Client: What is the target, and where does the binder sit?

Consultant: It is a bacterial antibiotic biosynthesis monooxygenase, possibly just one domain of it. The site combines helical surface with loops and is rich in charged side chains.

Client: Here is the target: MIVRTWGGRVPLEHEAGFHQHLLATGVADCRRRSGCLEVQVWRRRDEDGWVRFLLISWWQDRGVVRQYAGGDAETAVLYPGDERFGLVPDTTVTHYELVSEQAGSLTPPSRAAAP

And the starting design, a 94-residue minibinder: SEEVLKEFDPFYEQIKKELFKIYKEVKNFEDAYDEFMKFYNNIMMEFTDVLDKLKNDPSLSPEQRQELLEKFMRKIRKKLRKFKKKIKRILANQ

In silico complex, binder last:
């Protein structure tokens, strides 16, 4: 199982528009692939007026990733319309292999057990 | 089934590549760009809809799924041909 991470940033005024665009482009594209297991979008609002998005996708294996991303799997996949949101994309992406995992549920932010 | 998805995936990738080539031609021409984005979004929605039927419609036999995919591919090719002609005319008027 492979995790692929992509990042990019937009001006704060484009946060909502780009989030919707990303759902319709990068997220939907990943989900149309039979070897895509899950897709998540994460956001960090920076104090400098930028919003950084992190797209995390889970894939069955490296072969499926190459079918999705092309022969150079470390190059970011970009989509029609990205440029209209002032996107500054990471041009490369990183991949991680799952080496251990423990099942659990999401924990509320006020978790008292967090030592 | 897996057999239908083996044919779906390469077709989807081919259409994405053809659409991206058109995007690169139109992205700096506002009228052509607007028409392209409408067409692109519509095509992508059709791919989502057909994929849902191919995976999740329990009333379809394997033969019916194959027929659905073949009809879909012909439909998409026809729409793409018509759109390429439309875009060519729009660009000629820019």
């Amino acid at each position: 199982m492979i995790v692929r991470t992509w990042g990019g940033r937009v001006p704060l005024e484009h946060e909502a528009g780009f989030h919707q665009h990303l759902l319709a482009t990068g997220v939907a594209d990943c989900r149309r692939r039979s070897g895509c297991l899950e897709v998540q979008v994460w956001r960090r609002r920076d104090e400098d007026g930028w919003v950084r998005f992190l797209l995390i996708s889970w894939w069955q294996d490296r072969g499926v990733v190459r079918q999705y991303a092309g022969g150079d799997a470390e190059t970011a996949v970009l989509y029609p319309g990205d440029e209209r949101f002032g996107l500054v994309p990471d041009t490369t992406v990183t991949h991680y292999e799952l080496v251990s995992e423990q099942a659990g549920s999401l924990t509320p932010p006020s978790r008292a057990a967090a030592p | 089934s897996e057999e239908v998805l083996k044919e779906f995936d390469p077709f989807y990738e081919q259409i994405k590549k053809e659409l991206f080539k058109i995007y690169k031609e139109v992205k700096n021409f506002e009228d052509a760009y607007d028409e392209f984005m409408k067409f692109y979004n519509n095509i992508m929605m059709e791919f989502t809809d057909v994929l849902d039927k191919l995976k999740n419609d329990p009333s379809l036999s394997p033969e019916q799924r194959q027929e659905l995919l073949e009809k879909f591919m012909r439909k998409i090719r026809k729409k793409l041909r018509k759109f390429k002609k439309k875009i060519k005319r729009i660009l000629a008027n820019q």

Consultant: All structures and binding outcomes here are computed, not measured. The binder's first two helices span the target's D29, R32 and R33 at one end, and its Y79 and P80 loop, with E83 and R84, at the other.

Client: Give me a call on binder substitutions K27A, Y33N and T48H: keep, cut, or indifferent? K27 forms a salt bridge with target E83, Y33 rests against R84, and T48 hydrogen-bonds to R32.

Consultant: Cut; predicted binding worsens. The mutant cannot be placed reliably. Lost contacts at both ends of the site may contribute, but no single substitution can be blamed.

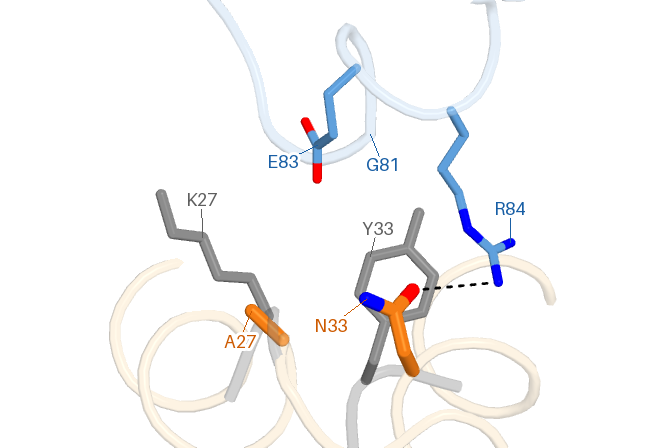
Binder Y33N and K27A near target G81, E83 and R84, with old side chains gray, new ones orange and target residues blue. Dashes in these pictures mark polar contacts in a single prediction; only those that persist from model to model count as bonds in the text.

Client: Are Y23V, K27T and E30D tolerated without loss of predicted affinity? Y23 lies on target P80 and hydrogen-bonds to E83 and the G81 backbone, while K27 and E30 pair with E83 and R84.

Consultant: No, predicted affinity drops, and the binding geometry is uncertain. All the replacements are shorter, so they may fail to reach those partners.

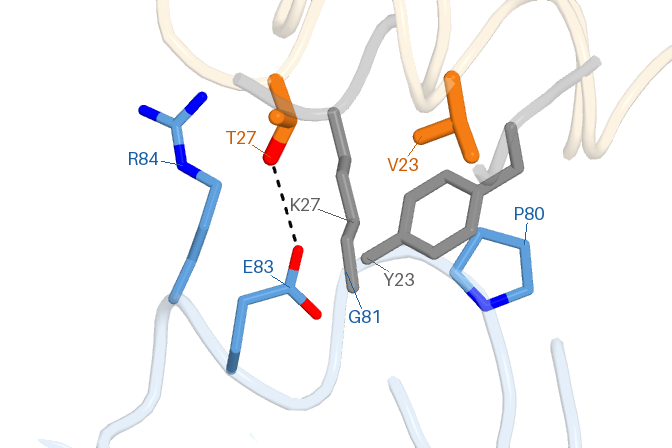
Binder Y23V and K27T beside target P80, G81, E83 and R84.

Client: Rank F20W against the running best, still the starting design: which is predicted to bind more strongly? F20, in the first helix, sits against target Y79 and P80.

Consultant: The mutant is predicted to be stronger and becomes the running best. W20 keeps those contacts and reaches L78 too, so its larger ring probably covers more of this hydrophobic loop.

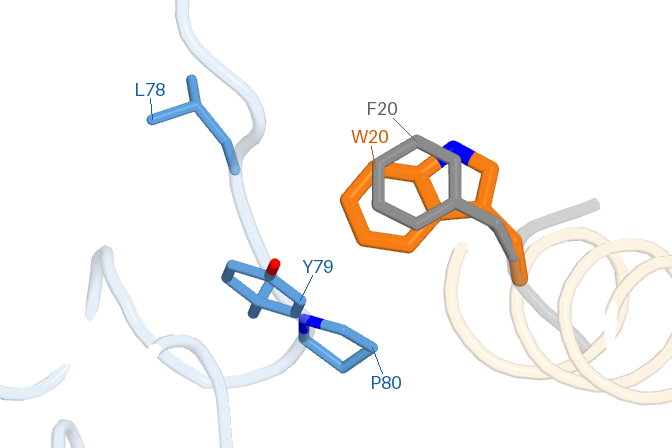
Binder F20W against target L78, Y79 and P80.

Client: What is your call on E2D, Y12F and M37S? E2 has no lasting target contact, Y12 hydrogen-bonds to target D29 and R32, and M37 covers P80 and G81.

Consultant: Cut; computed binding is far worse, with no dependable placement. Phenylalanine lacks tyrosine's hydroxyl and serine gives up methionine's hydrophobic bulk; either could matter.

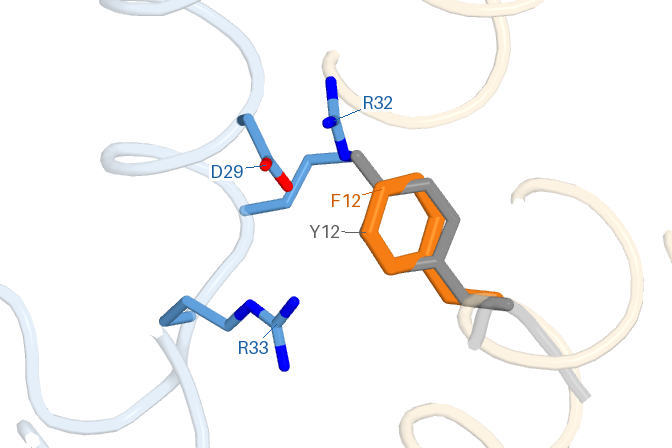
Binder Y12F near target D29, R32 and R33.

Client: Does modelled affinity survive E13Y, W20V and Y23V? E13 pairs with target R33, while W20 and Y23 together cover L78 through G81.

Consultant: No, the predicted loss is large, and no convincing complex emerges. Small valines probably leave the loop exposed, and tyrosine cannot replace the salt bridge.

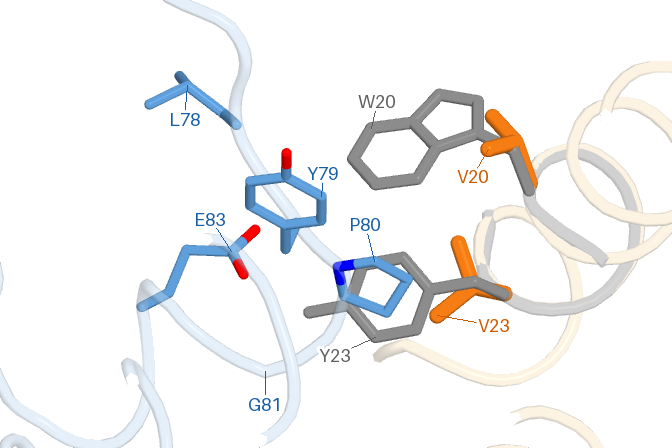
Binder Y23V and W20V, overlaid on the earlier pose, with target L78, Y79, P80, G81 and E83.

Client: How do F8Y, Y23H and F47Y rank against the running best? Both phenylalanines only graze target R32; Y23 contacts P80, G81 and E83.

Consultant: The running best is predicted to bind more strongly, and the mutant's position is unresolved. Histidine may be too short for Y23's hydrogen bonds, though the added hydroxyls could also interfere.

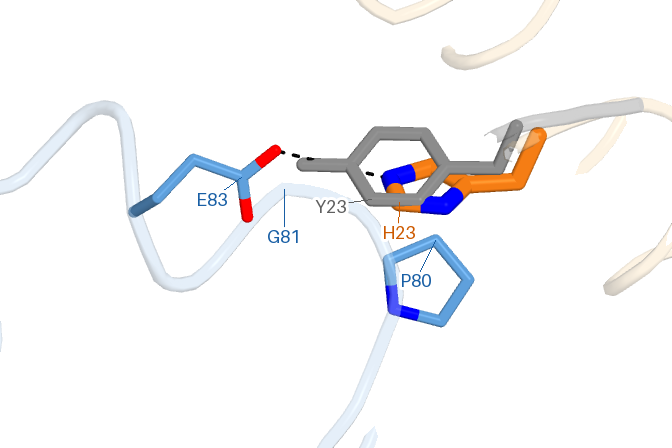
Binder Y23H beside target P80, G81 and E83.

Client: Keep or cut Y12M, E13A and E30D? Y12 hydrogen-bonds to target D29 and R32, and the glutamates pair with R33 and R84.

Consultant: Cut; modelled binding worsens sharply, without a trustworthy arrangement. Removing one salt bridge and shortening the acid in another could be costly, but the individual effects are hidden.

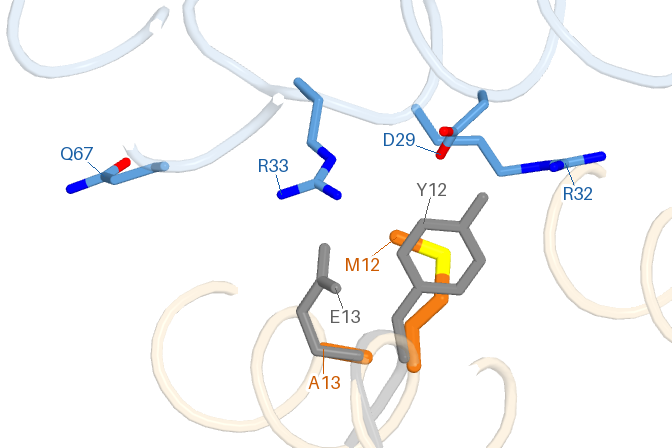
Binder Y12M and E13A, overlaid on the earlier pose, with target D29, R32, R33 and Q67.

Client: Are E2Y, Y12M and N41Y tolerated? Y12 has those bonds to target D29 and R32; neither E2 nor N41 holds a steady contact.

Consultant: Yes, and predicted affinity even improves greatly, making this the running best. Y41, in the second helix, hydrogen-bonds to target H21 and lies against H21 and A24, plausibly widening the interface. M12 only brushes R32 and R33, and Y2 stays unengaged. The credit is not separable here, but methionine at 12 is evidently acceptable in this company.

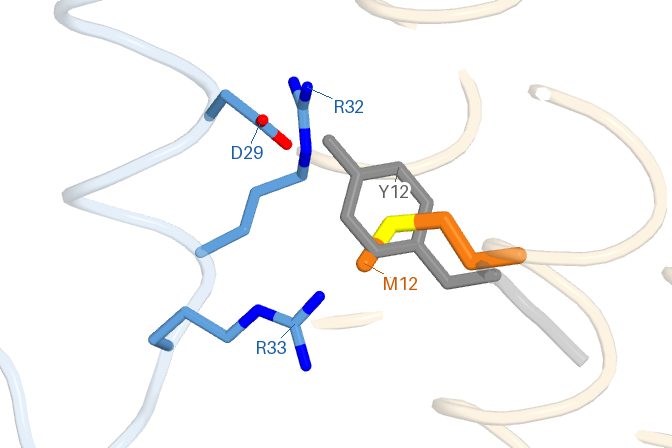
Binder Y12M near target D29, R32 and R33.

Client: Rank the reversal M12Y against the running best. M12 makes just light contact with target R32 and R33.

Consultant: The running best wins in the prediction and keeps M12. Y12 regains its hydrogen bonds to D29 and R32, while binder Y23 loses its packing against E83. Perhaps flexible methionine lets the binder seat better. Extra hydrogen bonds need not help, since polar groups must shed water to form them.

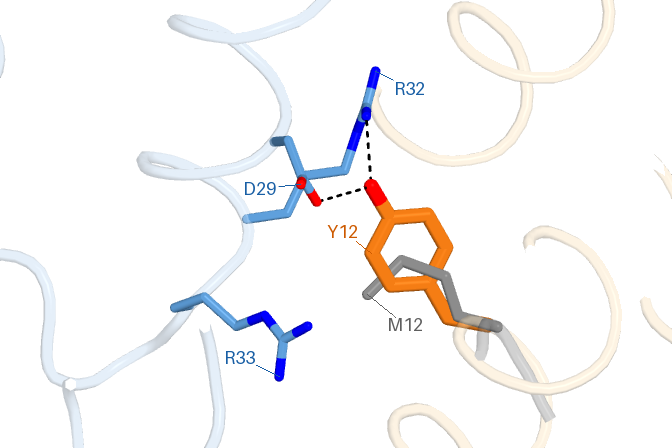
Binder M12Y near target D29, R32 and R33.

Client: Your call on M12Y with E70D and K82E? M12 skims the same target arginines, and the other two, in the third helix, have no stable target contact.

Consultant: Cut; predicted binding worsens. Y12 again bonds to D29 and R32, while D70 and E82 find no partner. Since M12Y alone also loses, it is the likely cause.

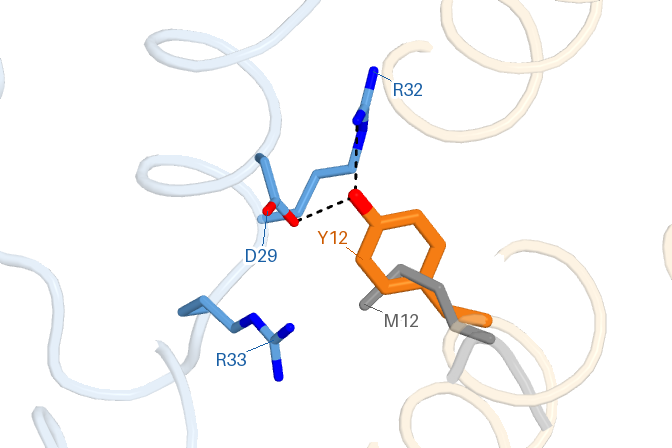
Binder M12Y alongside target D29, R32 and R33.

Client: Can the binder take D9L, E30I and L51F without losing predicted affinity? D9 grazes target R33, E30 pairs with R84, and L51 leans on R32.

Consultant: No, computed affinity falls steeply, and the docking is unreliable. Isoleucine cannot form the R84 salt bridge, and added hydrophobic groups may suit these charged surroundings poorly.

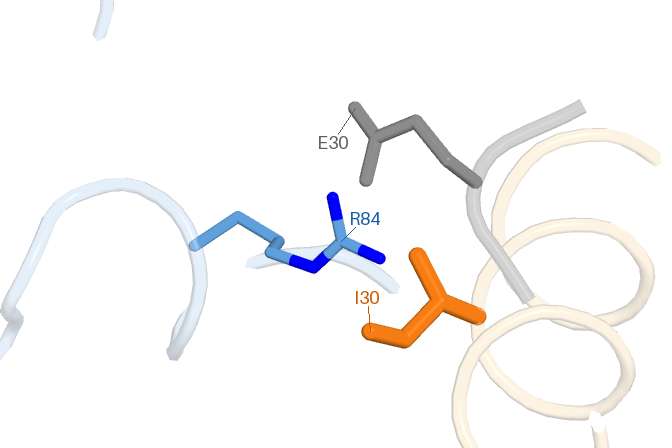
Binder E30I, overlaid on the earlier pose, with target R84.

Client: Which is expected to bind more strongly, M44I or the running best? M44, in the second helix, lies against target R32 and hydrogen-bonds to it through its backbone.

Consultant: The running best, by prediction. I44 touches A24 instead, and binder T48 also loses its bond to R32. Binder Y40 gains contact with T25, but binder K16 comes near the like-charged R32. The branched side chain probably disturbs how that arginine is held.

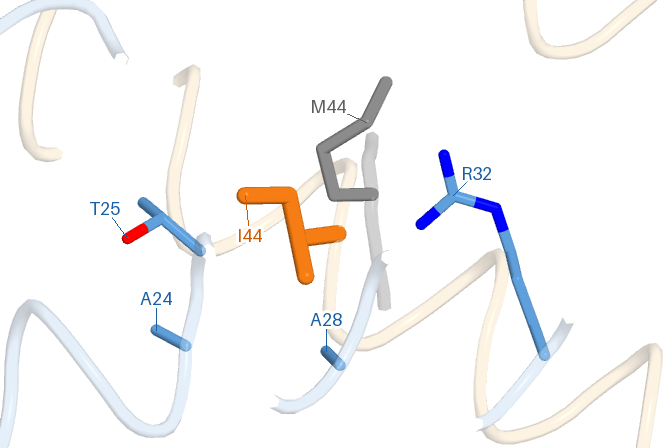
Binder M44I among target A24, T25, A28 and R32.

Client: Keep or cut D9T, M12P and Y33R? D9 and M12 lightly touch the target's R32 and R33 patch, and Y33 rests on G81 and R84.

Consultant: Cut; predicted binding is much worse, and no clear binding mode appears. Proline may disrupt the first helix, and arginine at 33 could repel target R84.

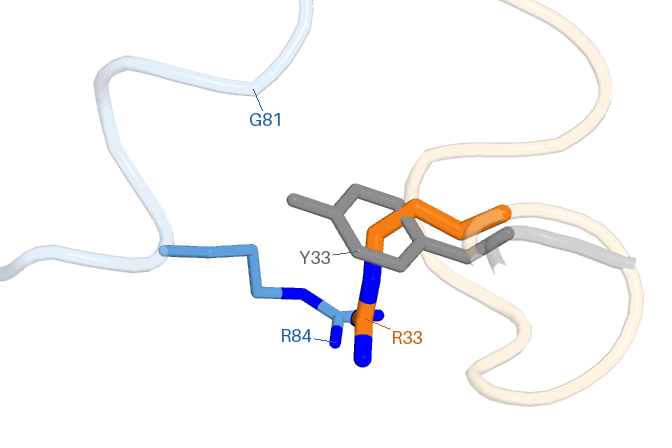
Binder Y33R, overlaid on the earlier pose, with target G81 and R84.

Client: Are Y23H, E30K and Y41F tolerated? Y23 contacts target P80, G81 and E83, E30 pairs with R84, and Y41 hydrogen-bonds to H21.

Consultant: No, a large affinity loss is predicted, with the placement in doubt. Lysine would face R84 with the same charge, and both tyrosine hydroxyls disappear, so several causes are plausible.

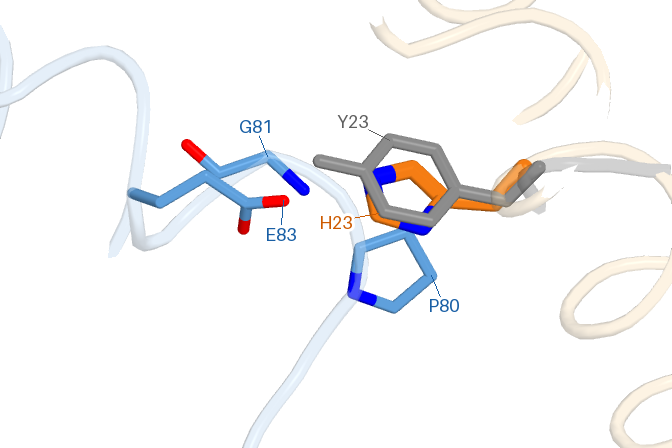
Binder Y23H, overlaid on the earlier pose, with target P80, G81 and E83.

Client: Rank M37H, Y40V and L51K against the running best. M37 and Y40 flank target P80, and L51 meets R32.

Consultant: The running best is predicted to be far stronger; the mutant has no well-defined position. The hydrophobic pocket for P80 probably erodes, while lysine brings positive charge toward R32.

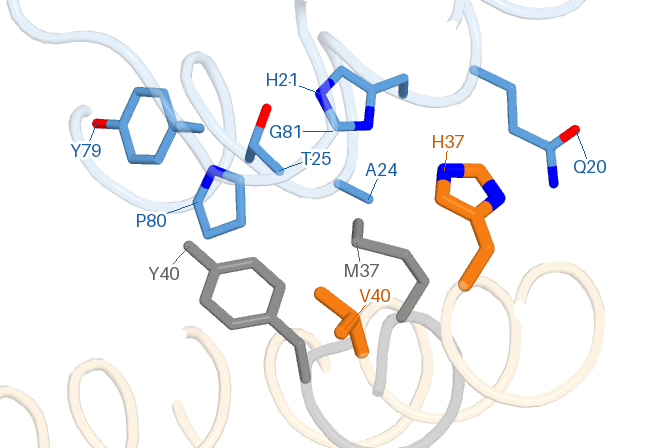
Binder M37H and Y40V near target Q20, H21, A24, T25, Y79, P80 and G81.

Client: Give me a call on D9Q, K27E and L51Y. D9 grazes target R33, K27's backbone now hydrogen-bonds to R84, and L51 lies against R32.

Consultant: Keep; predicted binding improves, so this becomes the running best. Q9 hydrogen-bonds to the target's R32 backbone and rests on R33. Y51 keeps the R32 contact and bonds to the S34 backbone. E27 retains the R84 bond, despite sitting near the like-charged E83. Binder F47 now lies against R32, while M44 no longer does. The new backbone bonds may explain the gain, but no substitution is isolated.

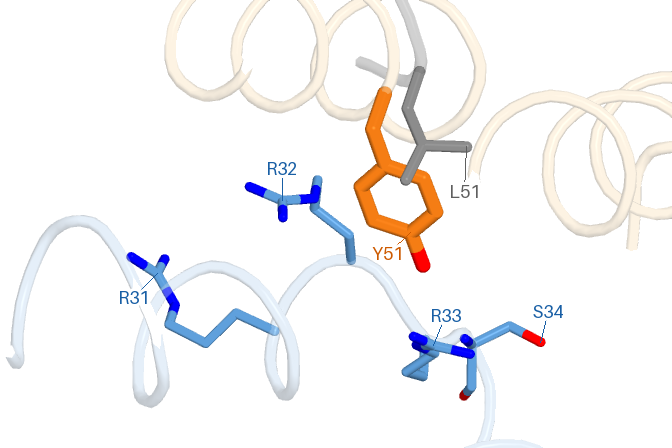
Binder L51Y beside target R31, R32, R33 and S34.

Client: Which design is best overall?

Consultant: That one, carrying E2Y, D9Q, Y12M, F20W, K27E, N41Y and L51Y. Its modelled interface is confident, and its predicted binding is far better than the start's.

Its sequence is: SYEVLKEFQPFMEQIKKELWKIYKEVENFEDAYDEFMKFYYNIMMEFTDVYDKLKNDPSLSPEQRQELLEKFMRKIRKKLRKFKKKIKRILANQ

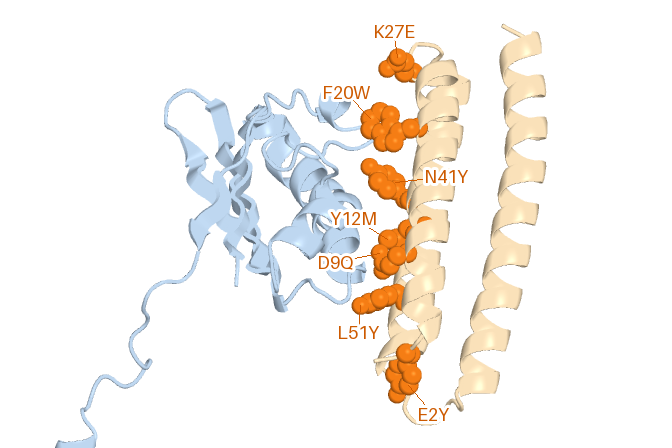
The whole final complex, with the target pale blue, the binder pale orange and side chains that differ from the start as orange spheres.

Client: So what does this target want from a binder?

Consultant: The predictions favor large aromatic and hydrophobic side chains around its Y79 and P80 loop, supplied by binder W20, Y23, F36, M37 and Y40. Y23 also hydrogen-bonds to G81 and E83, and Y41 extends the interface to H21 and A24.

Around target R32 and R33, they favor unbranched methionines at binder positions 12 and 44, alongside F47 and the hydrogen-bonding Q9, T48 and Y51. Binder E13, K16 and E30 offer opposite charges to R33, D29 and R84, with Y33 lying against R84.

Single substitutions directly support only W20 over phenylalanine, M12 over tyrosine and M44 over isoleucine. The rest is inferred from contacts and combined changes, which argue against shrinking the side chains around P80, shortening or removing the glutamates at 13 and 30, facing the target's arginines with positive charge, or putting proline in the first helix.